Nanobody design against a MerR family regulator

The target is a MerR family transcriptional regulator from Mucispirillum, or possibly one domain of it. The site is a largely helical surface that mixes hydrophobic and charged side chains, bordered by the loop at the start of the chain.

Target sequence: MIDKFYKIGEVSKMLDLPASTLRYWENQFKQLKPVKSTGGQRFYTSKHIYLLEQLKDMLHNERYTIEGAKQRIKEIIANKENAEIKAEVNNSSITENTETNPYSKEELKNELKEILLLLQ

Starting nanobody sequence: QVQLQESGGGLVQPGGSLRLSCAASGLSIRGKFMSWYRQAPGKERELVATTYGSGSYTQYADSVKGRFTISRDNAKNTVSLQMNSLKPEDTAVYYCNLEKLSFFPDVNYWGQGTQVTVSS

Predicted complex (target, then binder):
């Protein structure tokens, strides 16, 4: 199961948020820092998309301040680590209905090449 | 408990059209990746189209761009694939996929598939 990486323009479309808002949140929330390529391009993971959705809801649809949102994101991460790492999520994703190869072979190749460049 | 039910497959002549539908139950598709995959005999399952959010984010395999259109109706909890200008190469079992993002590995749900046959 290889996570897909998303460029900031794709994330902007997914969340209906300006890229400037995404960059601002990246600076405010360390959990949202993207993977950066050698050329400085930002790549977001599925975990980033999940956290960004939670943040959007807290800041735009609820009455959270930035500081309240920071605390809530820490709680989300801590609760998931404590409650679910060892048992439930992996078992659910392994059931008979999950067969995965969601990306084209060429698309995966190009993204992996960029990721490998980032790791050097 | 989460179920995806595909419909709309069948036999069609080259150049024809079909509309596939996927009804989800047990989980809202709001905030989820909804995708269509296909698998031809002897080949690996491949991504055909995906959509996220309100439908503003879409991606298509190169082989179907301009011919296929994915759409979602979050209120009816359905996703559809309009397939135009069908070719024999489009013959496959088409699967609906729901991906629920989480901080941990994502959970995927799959339908049972619907057969599309394009005969010359």
């Amino acid at each position: 199961m290889i996570d897909k990486f998303y460029k900031i323009g794709e994330v902007s479309k997914m969340l209906d948020l300006p890229a400037s808002t995404l960059r601002y949140w990246e600076n405010q929330f360390k959990q949202l820092k993207p993977v950066k390529s050698t050329g400085g391009q930002r790549f977001y993971t599925s975990k980033h998309i999940y956290l960004l959705e939670q943040l959007k809801d807290m800041l735009h649809n609820e009455r959270y301040t930035i500081e309240g949102a920071k605390q809530r994101i820490k709680e989300i991460i801590a609760n998931k680590e404590n409650a679910e790492i060892k048992a439930e999520v992996n078992n659910s994703s392994i059931t008979e209905n999950t067969e995965t190869n969601p990306y084209s072979k060429e698309e995966l190749k190009n993204e992996l090449k960029e990721i490998l460049l980032l790791l050097q | 408990q989460v179920q995806l039910q595909e419909s709309g497959g069948g036999l069609v002549q080259p150049g024809g059209s079909l509309r596939l539908s996927c009804a989800a139950s047990g989980l809202s598709i709001r905030g989820k990746f909804m995708s269509w995959y296909r698998q031809a005999p002897g080949k690996e399952r491949e991504l055909v189209a995906t959509t996220y959010g309100s439908g503003s984010y879409t991606q298509y395999a190169d082989s179907v761009k301009g011919r296929f259109t994915i759409s979602r109706d979050n209120a009816k909890n359905t996703v559809s694939l309009q397939m135009n200008s069908l070719k024999p190469e489009d013959t496959a079992v088409y699967y609906c996929n729901l991906e629920k993002l989480s901080f941990f590995p994502d959970v995927n749900y799959w339908g049972q598939g619907t057969q599309v046959t394009v005969s010359s």

Residues are numbered sequentially along each chain, not by an antibody scheme. Every structure and outcome here is a computed prediction, unverified by experiment.

At the start, the binder's Phe33 in CDR1 and Tyr52 and Tyr57 in CDR2 gather around target Met14, while CDR3 reaches target Ile49, Tyr50, Leu51 and Ile77. All substitutions are in the binder, and each trial is made on, and compared with, the best design so far, called the working design.

Trial 1. How does the p.Phe103Tyr + p.Asp106Asn variant bind compared with the starting design? Prediction: more tightly. In CDR3, the ring at 103 keeps its place against target Tyr50, Leu51 and Ile77 and, as the pose shifts, also meets Lys47. Asn106 preserves the hydrogen bond to target Ser46 while shedding a negative charge. Either change could be responsible, and both enter the working design.

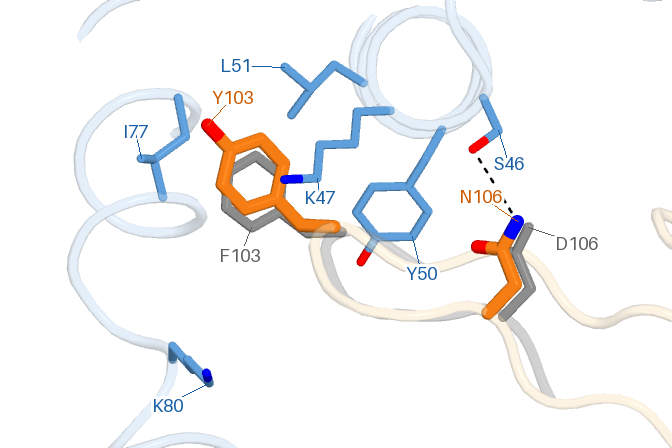
p.Phe103Tyr + p.Asp106Asn near target Ser46, Lys47, Tyr50, Leu51 and Ile77, with old side chains gray, new ones orange and target residues blue. Here and below, any dashes link polar atoms that lie close in one sampled model; only those that persist from model to model count as bonds in the text.

Trial 2. After p.Phe33Glu + p.Phe104Met, does binding go down? Prediction: yes, sharply. Phe33 had rested on target Tyr6 and Met14, and Phe104 in CDR3 on target Lys80. The variant cannot be placed reliably, so its contacts are unknown. A carboxylate plausibly suits the Tyr6 and Met14 surface poorly, but two rings go at once and neither can be singled out. The pair is dropped.

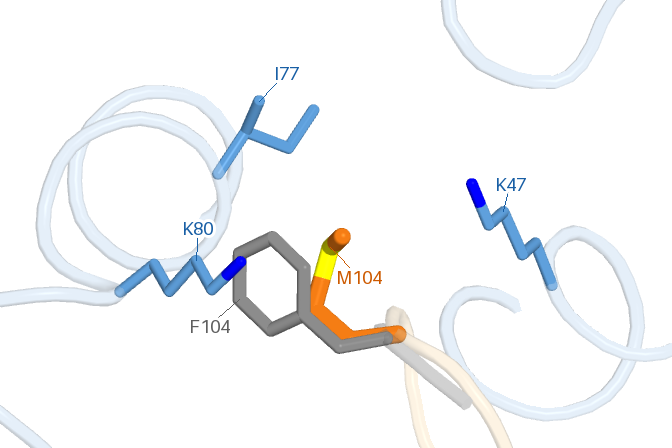
p.Phe104Met near target Lys47, Ile77 and Lys80, with the variant laid onto the earlier design's pose.

Trial 3. Is p.Tyr57Phe + p.Tyr103Phe a gain, a loss or neutral for binding? Prediction: neutral. Phe57 covers target Tyr6, Glu10, Lys13 and Met14 just as tyrosine did. Phe103 keeps its neighbours and adds target Lys80. The rings seem to matter more than their hydroxyls, which hints that Asn106 helped in trial 1. The working design keeps both tyrosines.

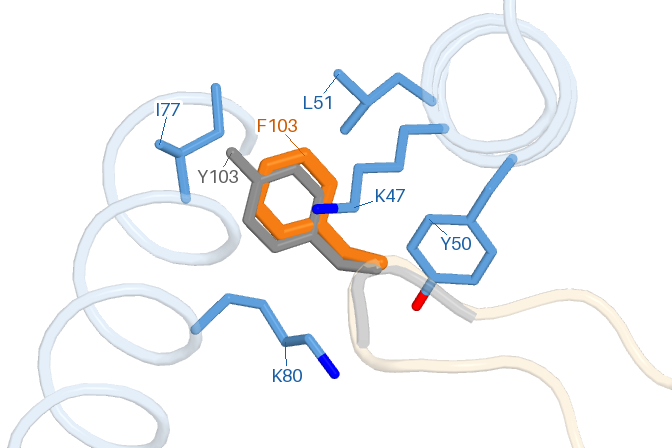
p.Tyr103Phe among target Lys47, Tyr50, Leu51, Ile77 and Lys80, with the old binder laid onto the new pose.

Trial 4. If we introduce p.Tyr103Asn + p.Asn106Arg, should the binder improve? Prediction: no, expect a decline. The small, polar Asn103 touches only target Lys47, giving up Tyr50, Leu51 and Ile77. Arg106 trades the hydrogen bond to target Ser46 for a salt bridge with Asp3. The new ion pair apparently cannot repay those losses, and neither substitution is kept.

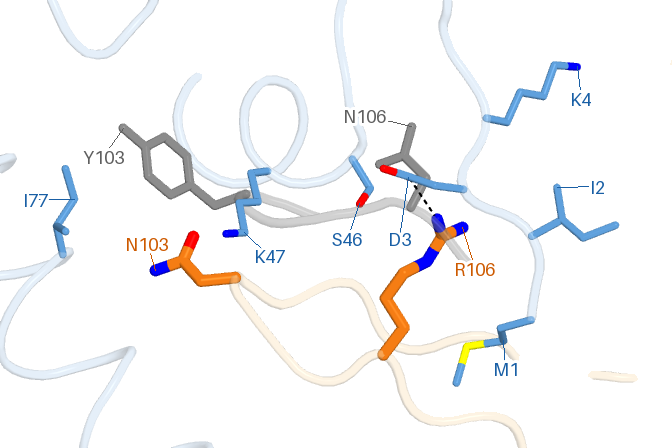
p.Tyr103Asn + p.Asn106Arg near target Asp3, Ser46, Lys47 and Ile77.

Trial 5. Should p.Tyr57Trp + p.Phe104Tyr go into affinity maturation? Prediction: yes, the pair seems to boost binding. Trp57 retains the old packing and adds a hydrogen bond to target Glu10, something its indole NH is suited to provide. Where Phe104 met only target Lys80, Tyr104 also reaches Asn79, Ala83 and Glu84 and hydrogen-bonds to the backbone of Asn79 and Lys80. Binder framework residue Tyr37 gains a hydrogen bond to the backbone of target Met1. Adding polar bonds without sacrificing rings may explain the gain, and both substitutions are carried forward.

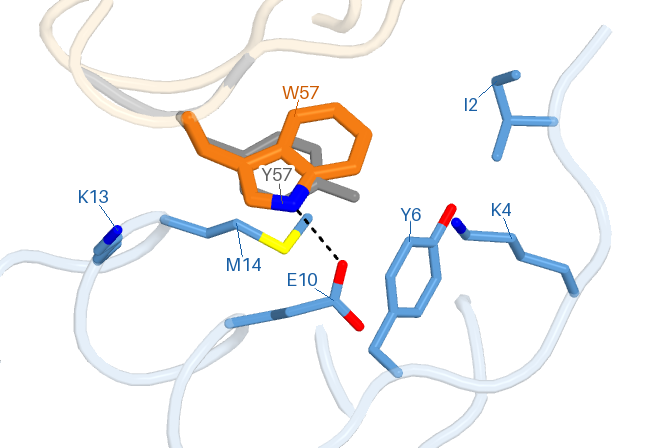
p.Tyr57Trp against target Tyr6, Glu10, Lys13 and Met14.

Trial 6. How does p.Tyr52Phe + p.Leu101Val compare with the working design? Prediction: it binds more weakly. Phe52 still lies on target Met14 and Ile49 but, lacking a hydroxyl, loses the hydrogen bond and packing with Glu53. In CDR3, the shorter Val101 keeps target Tyr50 but exchanges Ile49 for Ser46. Either loss could account for the decline, so Tyr52 and Leu101 stay.

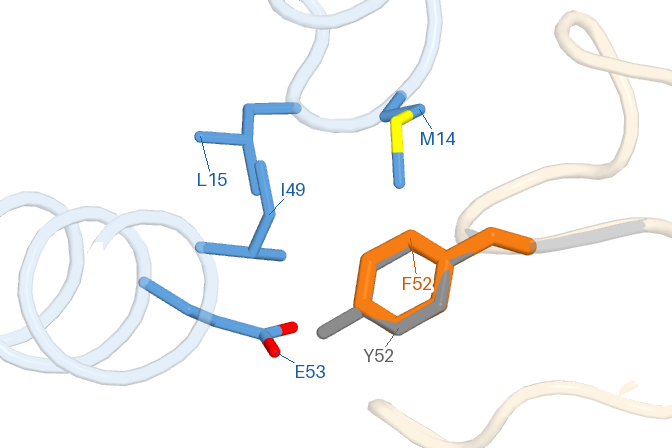
p.Tyr52Phe near target Met14, Ile49 and Glu53, with the old binder laid onto the new pose.

Trial 7. Does p.Glu99Arg lower binding? Prediction: no, it stays about level. This CDR3 glutamate had packed against target Met1, whereas arginine only grazes Met1 and Asn97. Binder Tyr37 also loses its bond to the Met1 backbone. Tolerance of a charge reversal suggests that these contacts contribute little. Glu99 remains.

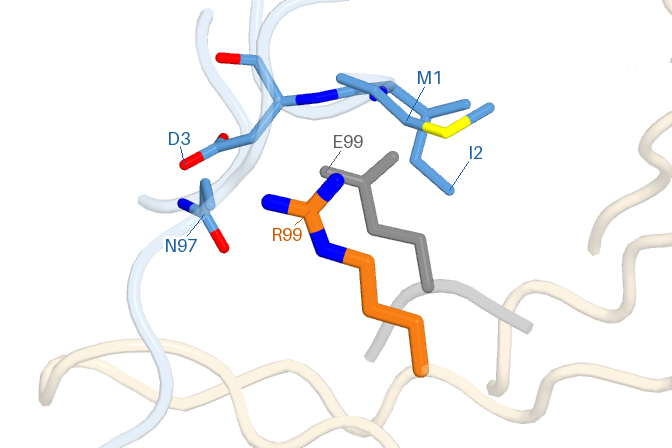
p.Glu99Arg near target Met1, Ile2, Asp3 and Asn97.

Trial 8. Would you label p.Gly31Arg a gain, a loss or neutral? Prediction: a gain. Glycine, in CDR1, hardly reached target Glu53. Arginine packs along that residue and forms salt bridges with both it and Asp57, so a long, positive side chain appears to complement this acidic patch. The gain belongs to this one substitution and comes despite the loss of binder Tyr37's hydrogen bond. Arg31 joins the working design.

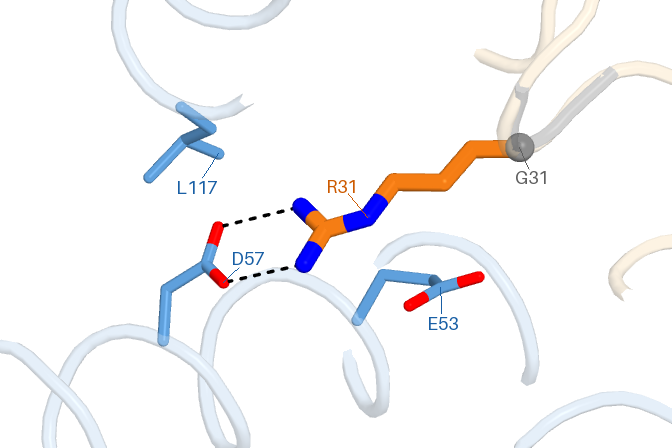
p.Gly31Arg beside target Glu53 and Asp57, with the old binder laid onto the new pose.

Trial 9. Should we expect an improvement from p.Arg31Lys + p.Lys32Gln? Prediction: no meaningful change. Lys31 packs on target Glu53 but keeps a salt bridge only with Asp57. Next door, Gln32 gives up lysine's salt bridge with target Glu114. Packing gained by binder Trp57, Leu101 and Tyr104 may compensate, or the lost bridges may be worth little. The working design is unchanged.

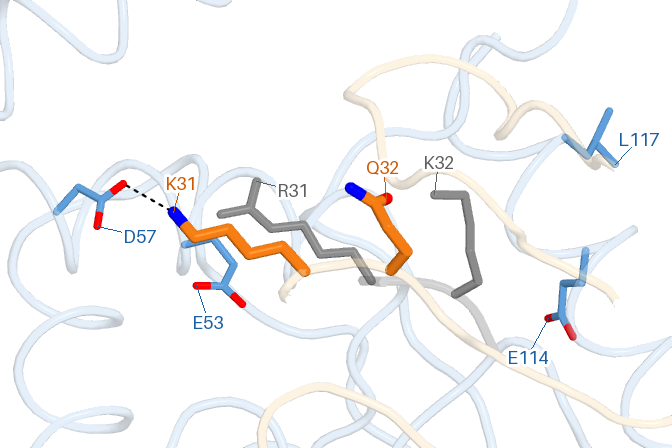
p.Arg31Lys + p.Lys32Gln near target Glu53, Asp57 and Glu114.

Trial 10. Does p.Phe33Ser + p.Ser102Lys deserve a place in affinity maturation? Prediction: no, it seems to undermine binding severely. Ser33 abandons target Tyr6 and Met14 and meets Met1 instead. In CDR3, Ser102 had only brushed target Lys47 and Tyr50, while Lys102 brings its positive charge close to target Lys80. Lost packing and repulsion probably both count. As in trial 2, a large decline accompanies the removal of Phe33, though again not in isolation. The pair is discarded.

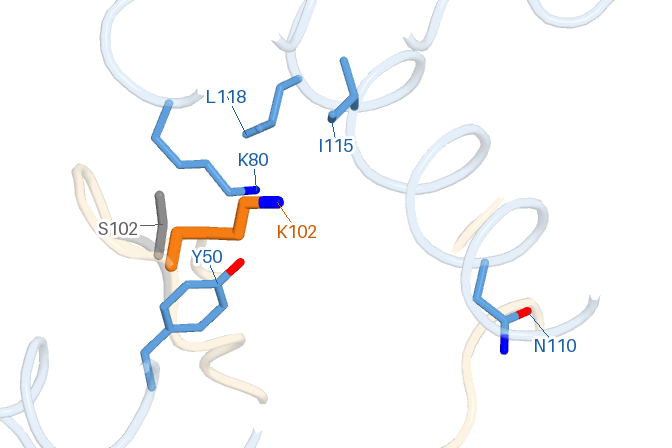
p.Ser102Lys near target Tyr50, Lys80 and Ile115.

Trial 11. How does p.Arg30Ser + p.Arg31Gly bind relative to the working design? Prediction: more weakly. Neither arginine nor serine at CDR1 position 30 holds a lasting contact. Gly31 forfeits the salt bridges with target Glu53 and Asp57, and binder Asn106 loses its bond to target Ser46. Since this undoes trial 8, position 31 is the likelier cause. Both arginines stay.

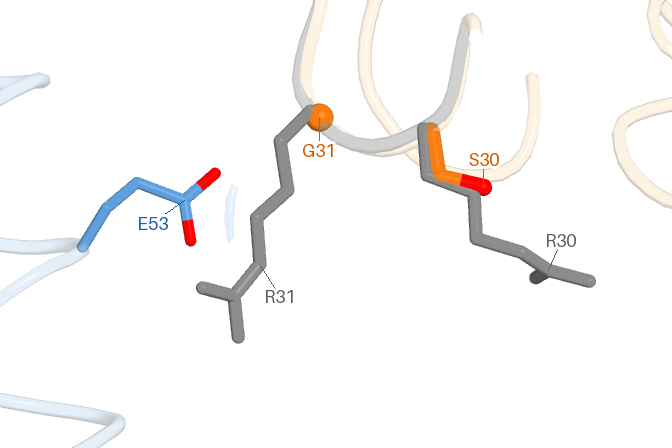
p.Arg30Ser + p.Arg31Gly near target Glu53, with the old binder laid onto the new pose.

Trial 12. Is binding reduced by p.Gln59Asn + p.Tyr103Trp? Prediction: no, it holds about steady. In CDR2, the shorter Asn59 loses glutamine's packing on target Ile2 and its hydrogen bond to Glu10. Trp103 covers the same target residues as tyrosine and adds a backbone hydrogen bond with Lys47. The effects may cancel or both be small, but position 103 appears to have room for a larger ring. Neither is adopted.

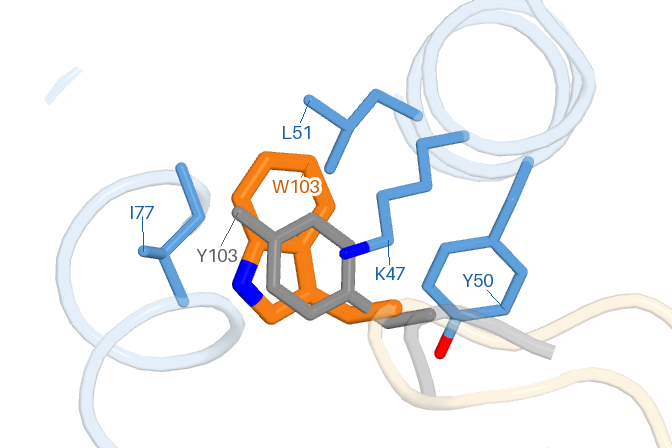
p.Tyr103Trp among target Lys47, Tyr50, Leu51 and Ile77.

Trial 13. Gain, loss or neutral: which describes p.Pro105Tyr + p.Val107Ile? Prediction: gain. Neither original CDR3 residue had a stable contact. Tyr105 now lies against target Glu111 and Ile115, while Ile107 just grazes Glu88. In the shifted pose, binder Tyr104 packs on target Ile77 and hydrogen-bonds to its backbone. The benefit could come from the added surface or from a loop freed of proline's constraint. Both substitutions are carried forward.

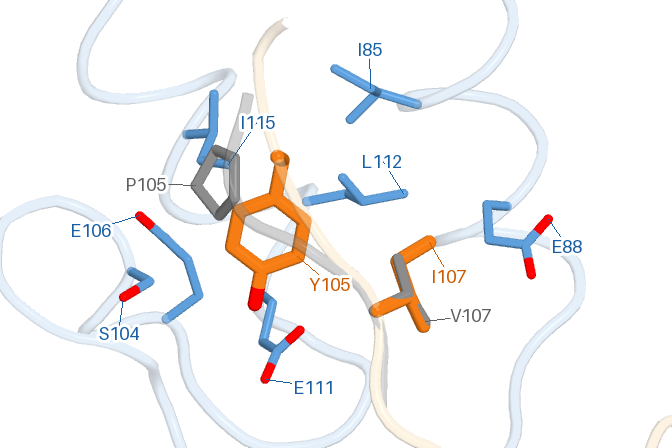
p.Pro105Tyr + p.Val107Ile near target Glu88, Glu111 and Ile115, with the old binder laid onto the new pose.

Trial 14. Would p.Arg31Lys + p.Tyr105Gly improve the binder? Prediction: no, expect about the same binding. Lys31 again keeps the salt bridge with target Asp57 and loses the one with Glu53. Gly105 gives up target Glu111 and Ile115 altogether, so the tyrosine's packing looks dispensable. Leaving proline behind may have mattered more in trial 13, though no variant isolates that. Arg31 and Tyr105 are retained.

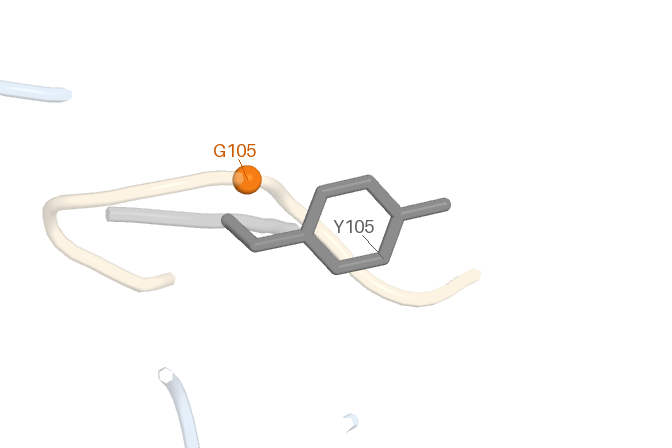
p.Tyr105Gly, with the old binder laid onto the new pose and no target residue close enough to be drawn.

Trial 15. Should p.Ile107Arg go into the next round of maturation? Prediction: it is optional, as binding seems unaffected. Isoleucine only skimmed target Glu88, and arginine finds no steady partner despite the glutamates nearby. Binder Leu47 and Thr50 lose their packing on target Ile2, and binder Tyr104 its packing on Ile77, at no evident cost. Position 107 seems peripheral, and Ile107 stays.

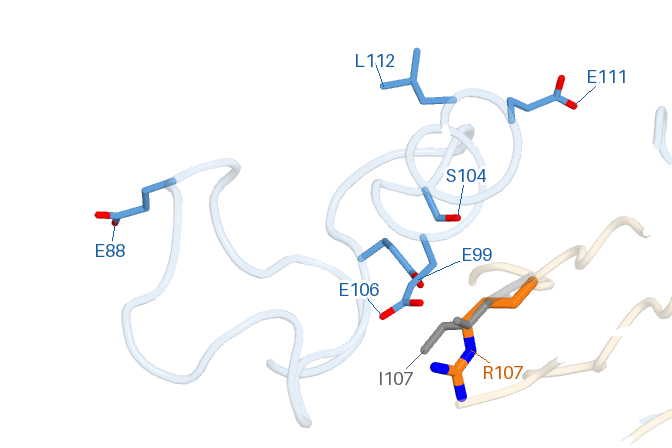
p.Ile107Arg near target Glu88, Glu106 and Glu111.

Trial 16. How does p.Tyr52Arg + p.Tyr104His bind beside the working design? Prediction: more weakly. Arg52 forms a salt bridge with target Glu53 and still touches Met14, but loses Ile49. His104 keeps the hydrogen bond to the backbone of target Ile77 and gains a backbone bond with Asn97, yet packs on Lys80 in place of Ile77 and Glu81. The new polar contacts apparently do not replace what the tyrosines supplied, and neither substitution is kept.

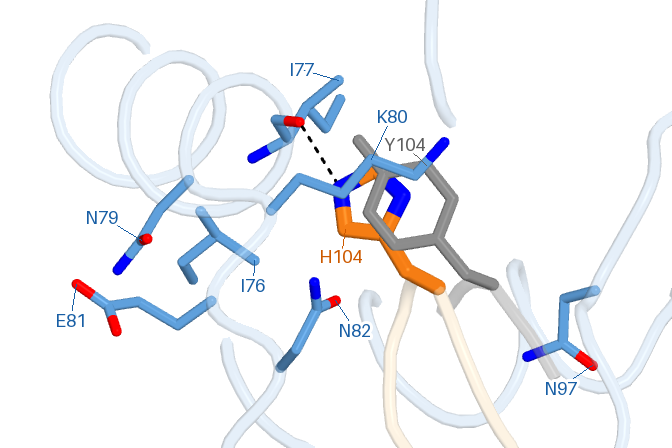
p.Tyr104His near target Ile77, Lys80, Glu81 and Asn97.

The best design overall is the one from trial 13, carrying p.Gly31Arg + p.Tyr57Trp + p.Phe103Tyr + p.Phe104Tyr + p.Pro105Tyr + p.Asp106Asn + p.Val107Ile. It is predicted to bind far better than the starting design, with a confidently modelled interface.

Final nanobody sequence: QVQLQESGGGLVQPGGSLRLSCAASGLSIRRKFMSWYRQAPGKERELVATTYGSGSWTQYADSVKGRFTISRDNAKNTVSLQMNSLKPEDTAVYYCNLEKLSYYYNINYWGQGTQVTVSS

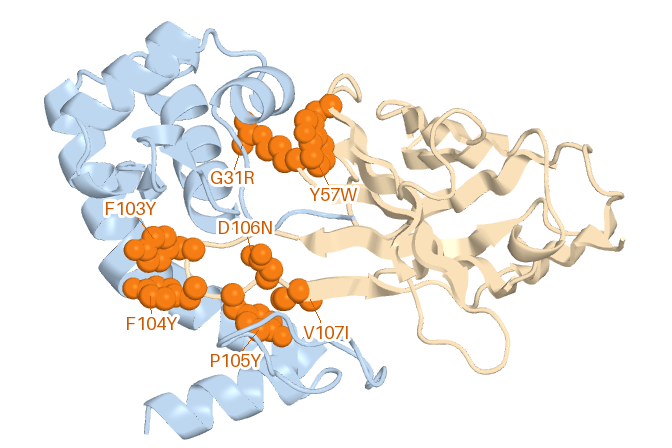
The whole final complex, with the target pale blue, the binder pale orange and the side chains that differ from the start shown as orange spheres.

What, then, does this target want from a binder? The predictions favor aromatic cover around target Met14: Phe33, Tyr52 with its hydrogen bond to target Glu53, and Trp57 with its bond to target Glu10. They favor a long, positive side chain at binder position 31, facing target Glu53 and Asp57. This is the one gain traced to a single substitution, and lysine seems able to stand in for arginine.

In CDR3, they favor Leu101 against target Ile49 and Tyr50, an aromatic ring at 103 against target Tyr50, Leu51 and Ile77, Tyr104 reaching the target backbone near Ile77, and Asn106 bonded to target Ser46. Binder positions 99 and 107 look tolerant, as does 105 once proline is gone.

The predictions argue against small or charged replacements for the rings at 33, 52 and 103, glycine at 31, and a positive charge at 102 near target Lys80. Most of these warnings rest on paired substitutions, but together they suggest that a new salt bridge helps when it adds to the aromatic packing and does not make up for losing it.